# Designing a nanobody against a TPR repeat-containing protein

The target was a TPR repeat-containing protein from Cyanobacteriota: MDSLFIDSLLEDLKNPEQTVRDQATRKIWHIWFQQKGVHGLSMIERSQKLMDSGEIAEAEALLTELINDQPDFAEAWNRRAFLYYTTGEYSKSLRDCRMVIQINPVHFGALHGLGLCYVAMGEYVEAIRAFHRALEIQPYSQVNQKLILECTFRLN

The starting nanobody, numbered sequentially like the target, was: DVQLVESGGGLVQPGGSLRLSCAASGRFSIHRSMGWFRQAPGKEREFVVAIGGLGVTEDAVSLEGRFTISRDNAKNTVYLQINSLRPEDTAVYYCASGRPWYNIFLPDAELYDYWGQGTLVTVSS

Predicted structure:
Amino acid sequence: MDSLFIDSLLEDLKNPEQTVRDQATRKIWHIWFQQKGVHGLSMIERSQKLMDSGEIAEAEALLTELINDQPDFAEAWNRRAFLYYTTGEYSKSLRDCRMVIQINPVHFGALHGLGLCYVAMGEYVEAIRAFHRALEIQPYSQVNQKLILECTFRLN
Amino acid sequence: DVQLVESGGGLVQPGGSLRLSCAASGRFSIHRSMGWFRQAPGKEREFVVAIGGLGVTEDAVSLEGRFTISRDNAKNTVYLQINSLRPEDTAVYYCASGRPWYNIFLPDAELYDYWGQGTLVTVSS
Repeated sequence: MDSLFIDSLLEDLKNPEQTVRDQATRKIWHIWFQQKGVHGLSMIERSQKLMDSGEIAEAEALLTELINDQPDFAEAWNRRAFLYYTTGEYSKSLRDCRMVIQINPVHFGALHGLGLCYVAMGEYVEAIRAFHRALEIQPYSQVNQKLILECTFRLN
Repeated sequence: DVQLVESGGGLVQPGGSLRLSCAASGRFSIHRSMGWFRQAPGKEREFVVAIGGLGVTEDAVSLEGRFTISRDNAKNTVYLQINSLRPEDTAVYYCASGRPWYNIFLPDAELYDYWGQGTLVTVSS
């Protein structure tokens, strides 16, 4: 029953009405952020505050501890992937994005992040593939559409 | 925490141009999506334009390309260039910051975490 609810939200991402898509996106993130309950949510929110204040080492340590304690918490991996991306550690970011996708194959945030990692590494064919996978889930995403176009121009 | 401070508002004549600035604090502000919203008297807040990492932008189609967003990562500052100003552009303009790599360009104000206090743009008639 929970899987049917999530499937319904994923289908709503393909709805032509933007308000329906936006509401589905918010509900999906709410579900994914709360995968490990209120404690898990508070930990990823704390990690975000640390990152926003420039406390990078502390944020990394917090997320790494959370991953060690709860290795199937997709959002912990996803937050650490973003952290590694912002520090220029693209190989580490890419590996963490792959872990998110392994845990949750429809995680459009991590597919987008995977594409960004490939762009940063100059791997434009792989970037296009990652962005296309994200578009299979969110076909109205203008940012992923524009990034595919950008990568295509870079190949030529 | 991320703090956003807008500046550059004021009184301008129709047909003129204005550049608004939004100074963002925090190291990760350059990696967040940044957007501009506006609220005219008696109207709801509306999306104007946003910019994400890699410089990809999205704008409200109804504004006909008169609004251009740009970003100076060295200064943690986002700019809104407003051209061909019209009296209906009179509004308080708000800078906002969106969550990292989840909903960078969605025009939904509820998806932005941090907001500035706003800067008033008045276009004379």

All structures and outcomes here are computed predictions, not experimental measurements.

## 1. F105P/D108E

The CDR3 swaps F105P/D108E were predicted to weaken binding greatly, so the starting design remained the template. F105 had rested against target V143, and D108 had formed a salt bridge with target R26, close to the acidic D22. The variant could not be placed reliably, and neither swap could be blamed individually.

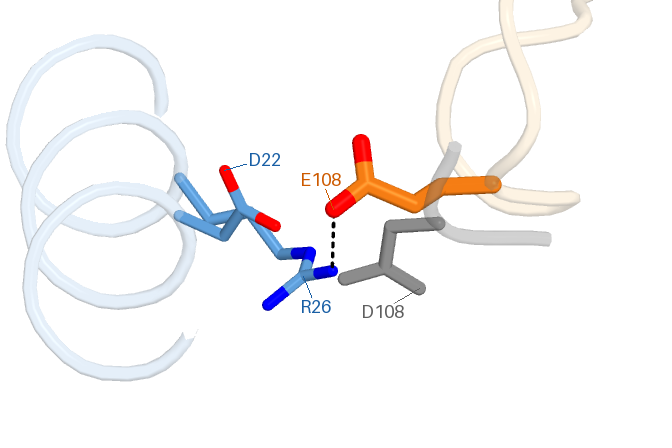
D108E beside target D22 and R26, with the old side chain gray, the new one orange and target residues blue. The close-ups each come from a single predicted structure, whose polar contacts are dashed; the discussion ignores those that don't recur across predictions.

## 2. F28V/Y102W

With F28V/Y102W, computed binding went up, and the pair entered the template. In CDR1, position 28 made no lasting contact either way. In CDR3, Y102 had hydrogen-bonded to target E75, N78 and R79. W102 kept an N78 bond but entered a largely hydrophobic pocket lined by target A81, F82, Y85, C97, G109, G113 and L116. Binder W101, the previous occupant, moved against target F33 and R79. This rearrangement probably explained the gain, though neither swap was tried alone.

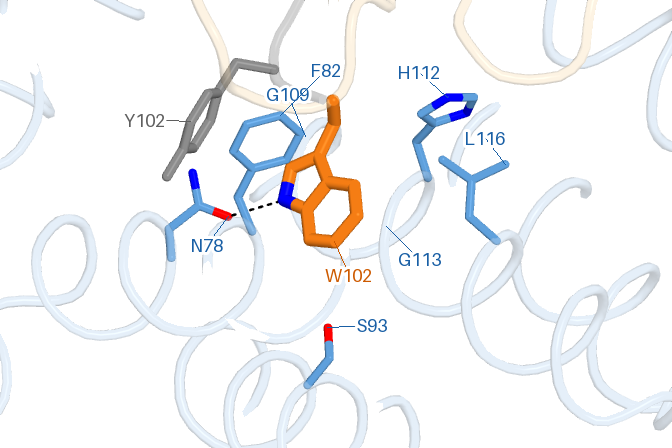
Y102W with target N78, F82, H112 and L116, the old binder overlaid on the new pose.

## 3. R32K/Y114R

The calculation disfavored R32K/Y114R. In CDR1, lysine preserved the salt bridge to target D52, but in CDR3, arginine lost the tyrosine's hydrogen bond and packing with that same residue. Binder E110 also lost its salt bridge to target R26. These losses may have outweighed the preserved charge pair, and both swaps were dropped.

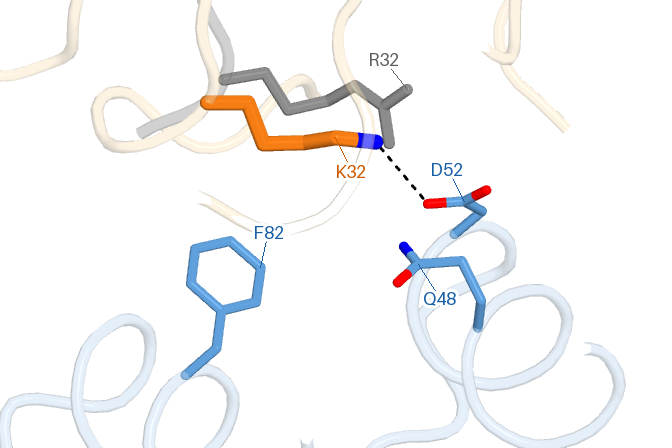
R32K near target Q48, D52 and F82.

## 4. W102F

W102F was inferior to the template by the score and was set aside. Phenylalanine touched the same pocket lining but, having no ring NH, could not hydrogen-bond to target N78. That missing bond was a plausible cost.

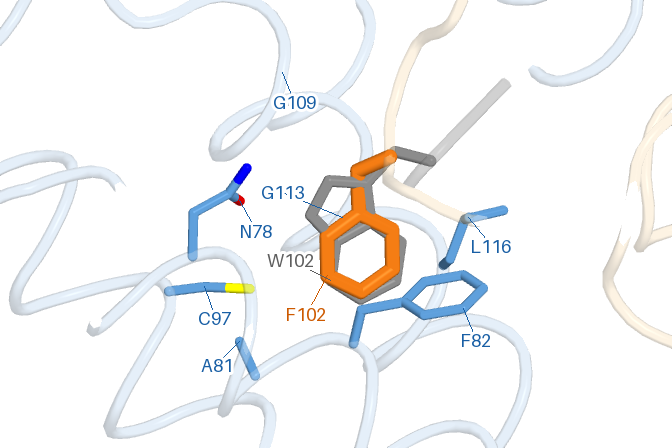
W102F among target N78, A81, F82, C97 and L116.

## 5. E58Q/W101V

Computed binding held about level with E58Q/W101V, and the template stayed. In CDR2, position 58 lay against target Q142 with or without its charge. V101 kept contact with target R79 and traded F33 for F82, suggesting that this position did not require a large ring.

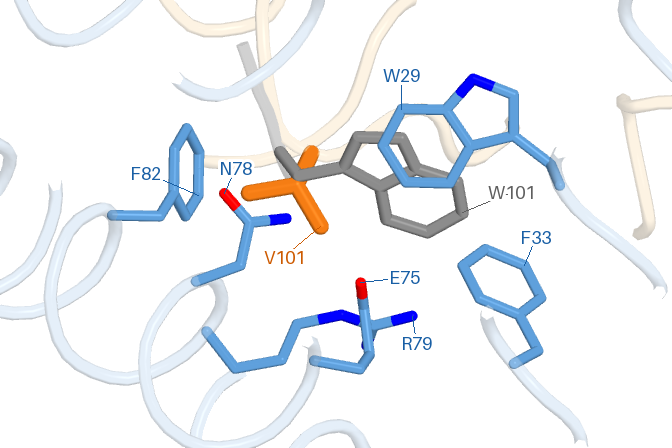
W101V near target F33, R79 and F82.

## 6. H31T/W102N

H31T/W102N was strongly disfavored by the calculation and discarded. In CDR1, threonine kept contact with target T86 and exchanged Y85 for F82. N102 left the pocket for target W29, and the pose shifted. A small polar side chain was probably a poor match for the hydrophobic lining, although H31T may have contributed.

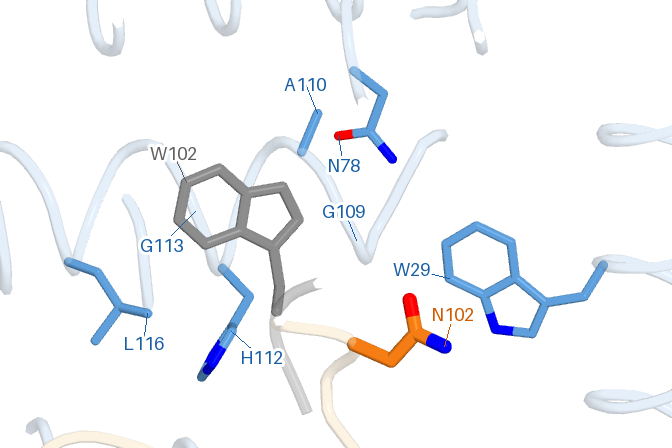
W102N with target W29, N78, G113 and L116.

## 7. V56I

The CDR2 swap V56I left predicted binding essentially unchanged and was not kept. Both side chains touched target V143 and L147, while isoleucine lost contact with K146. The extra carbon apparently added nothing useful.

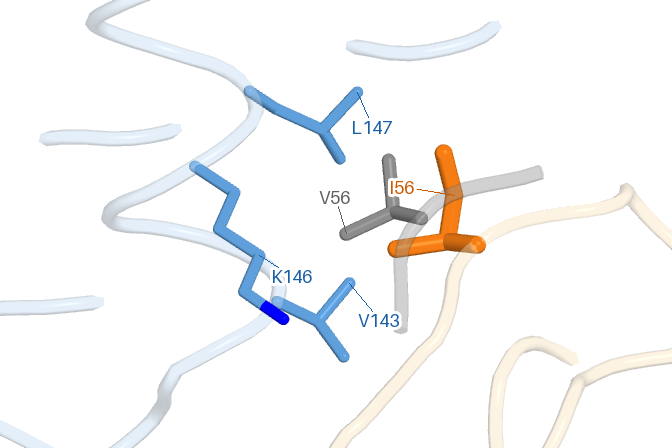
V56I beside target V143, K146 and L147.

## 8. G52I/W102F

G52I/W102F was predicted to strengthen binding and became the template. In CDR2, G52 had made no lasting contact, whereas isoleucine grazed target V143 and L147. F102 occupied the pocket without the N78 bond. Since W102F alone had been disfavored in round 4, the benefit appeared to come from I52, at least alongside F102. Such light contact hardly explained it fully.

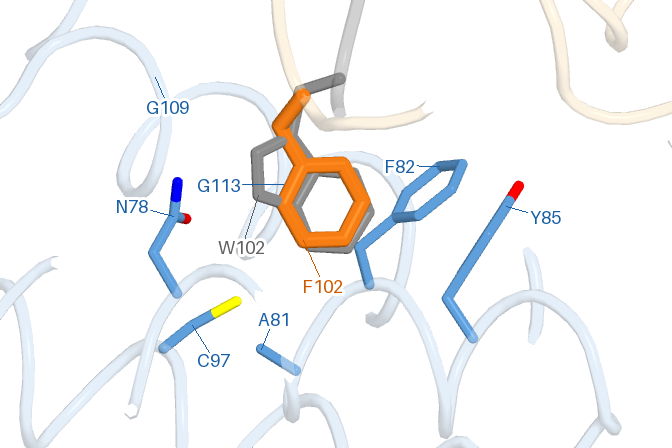
W102F among target N78, A81, F82, Y85 and C97.

## 9. W101L

By the score, W101L was superior, and it was carried forward. Leucine touched target F33 and R79 just as tryptophan had. Nearby, binder P100 gained contact with target M51, I104 with F108, and L111 with F33. The smaller side chain may have let CDR3 settle more closely.

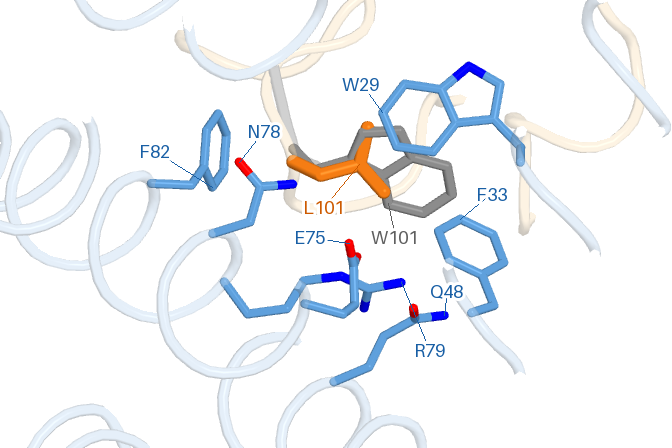
W101L near target W29, F33, R79 and F82.

## 10. E58Y/F102Y

Computed binding fell steeply with E58Y/F102Y, and neither swap was kept. In a different pose, Y58 left target Q142, hydrogen-bonded to H112 and touched L116. Y102 lay outside the pocket against target F33. The starting Y102 had also stayed outside, hinting that the hydroxyl suited the pocket poorly, but Y58 could also have driven the change.

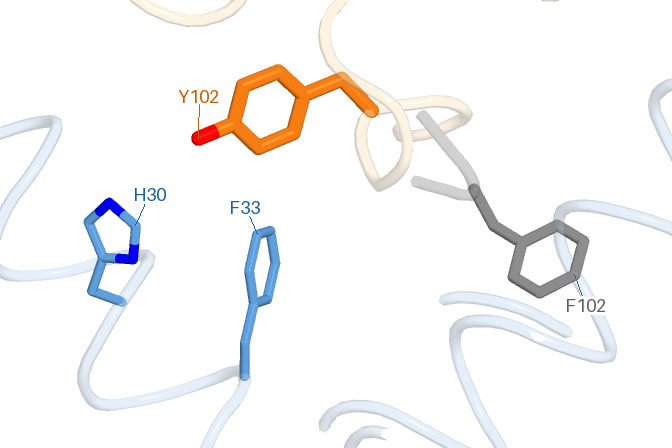
F102Y with target H30 and F33, the old binder overlaid on the new pose.

## 11. F102L

F102L was predicted to weaken binding sharply, leaving the template as it was. Leucine gave up the pocket and only brushed target W29, while binder P100 lost contact with target Q48 and M51. This single swap suggested that hydrophobicity was not enough: the pocket seemed to need the size and flat shape of an aromatic ring.

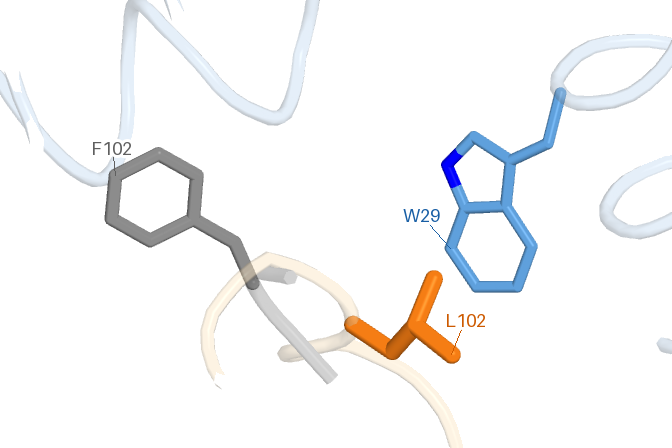
F102L near target W29, the old binder overlaid on the new pose.

## 12. I52A/L101Y

I52A/L101Y scored as inferior and was dropped. Alanine still reached target V143, and tyrosine added target W29 to the F33 and R79 contacts, so lost contacts did not explain the result. Less bulk at 52 and more at 101 ran against the trends of rounds 8 and 9, and either could have been responsible.

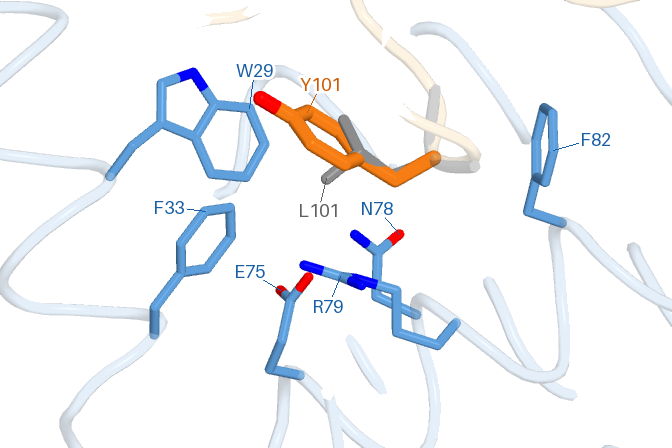
L101Y near target W29, F33 and R79.

## 13. R32N

With R32N, computed binding went down, so the template kept arginine. The shorter, neutral asparagine lost the salt bridge to target D52 and found no stable replacement. Binder I52, L54 and P100 each lost a contact too, suggesting that the charge pair helped seat the other loops.

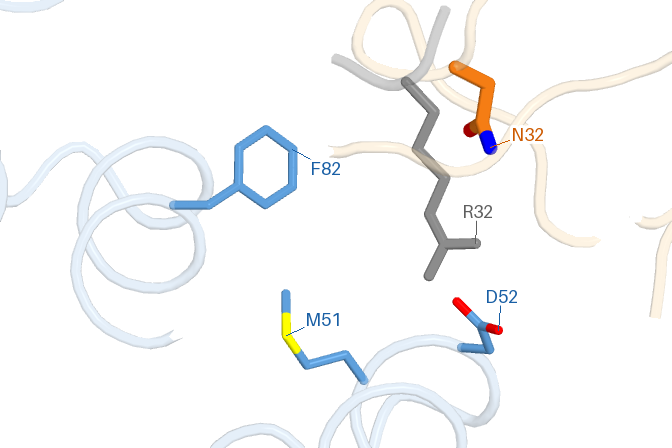
R32N near target M51, D52 and F82.

## 14. I104P

The calculation favored the CDR3 swap I104P, which joined the template. Proline kept contact with target F108 and H112, exchanged V143 and N144 for W29 and G109, and made a backbone hydrogen bond to target S141. Its ring may have held the loop in a suitable shape, offsetting the loss of the salt bridge between binder D108 and target R26.

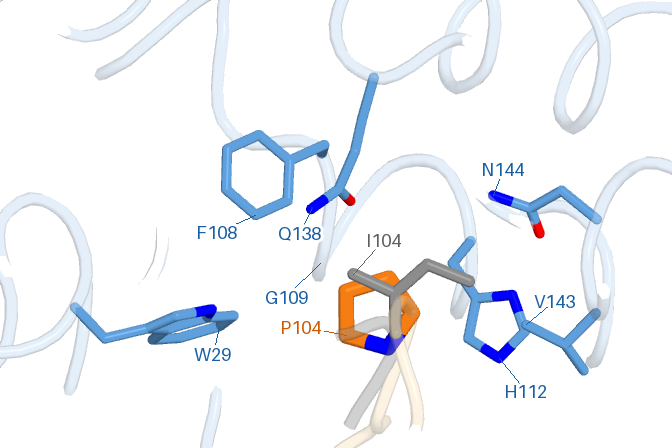
I104P among target W29, F108, G109, H112 and V143.

## 15. P100N

P100N in CDR3 made little difference to computed binding, and proline was retained. Asparagine still touched target M51 and F82, and added a backbone hydrogen bond to Q48 and another hydrogen bond to D52. The cost of stripping water from polar groups, or of a looser loop, may have cancelled their benefit.

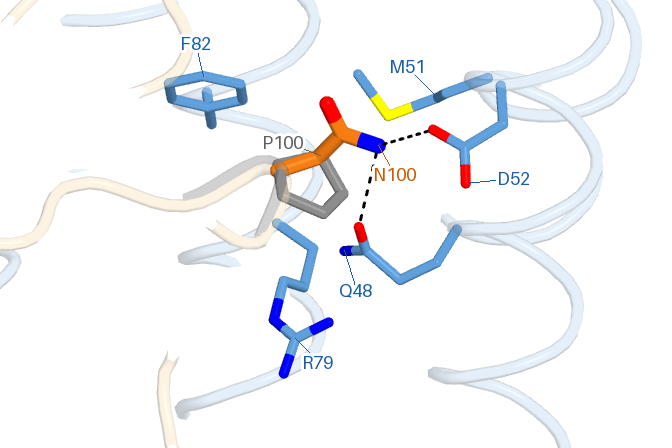
P100N near target Q48, M51, D52 and F82.

## 16. L111P

Predicted binding dropped heavily with the CDR3 swap L111P, which was not kept. Leucine had rested against target W29, and the variant had no dependable pose. Proline restricts the backbone and removes its NH, so it may have distorted the loop here.

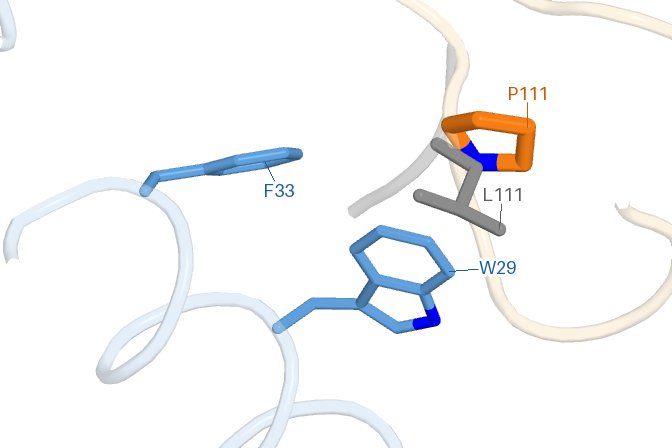
L111P near target W29 and F33, the variant overlaid on the earlier design's pose.

## What this target wants from a binder

The best design came from round 14 and carried F28V/G52I/W101L/Y102F/I104P. It was far superior to the start by the score, with a confidently predicted interface.

Its sequence was: DVQLVESGGGLVQPGGSLRLSCAASGRVSIHRSMGWFRQAPGKEREFVVAIIGLGVTEDAVSLEGRFTISRDNAKNTVYLQINSLRPEDTAVYYCASGRPLFNPFLPDAELYDYWGQGTLVTVSS

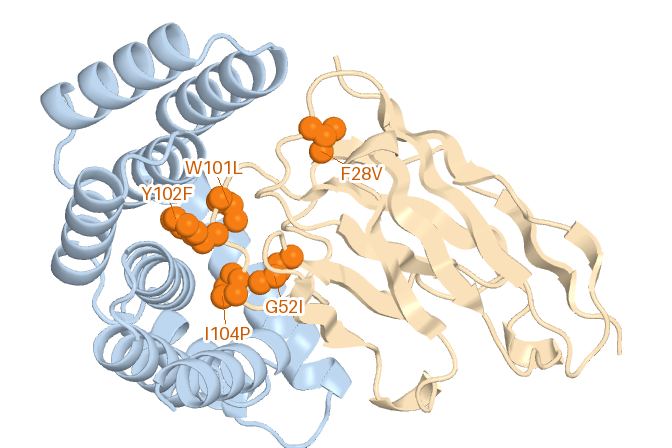
The final complex, with the target pale blue, the binder pale orange and side chains that differ from the start as orange spheres.

Above all, the predictions favored an aromatic ring at binder position 102, in the pocket formed by target A81, F82, Y85, C97, G113 and L116. Tryptophan beat phenylalanine in the direct comparison, though phenylalanine served well alongside I52. Around this anchor, they favored leucine at 101 against target F33 and R79, and proline at 104 against target W29, F108 and H112.

In CDR2, the modelled interface used branched hydrophobic side chains at 52 and 56 against target V143, with 56 also reaching L147. Target D52 was best served by a positive charge at binder position 32, with Y114 supplying a hydrogen bond. Positions 56 and 100 tolerated the substitutions tried, without gain.

The predictions argued against leucine at 102, asparagine at 32 and proline at 111. Asparagine or tyrosine at 102, tyrosine at 101, arginine at 114 and proline at 105 were also suspect, though each was introduced only in a paired swap.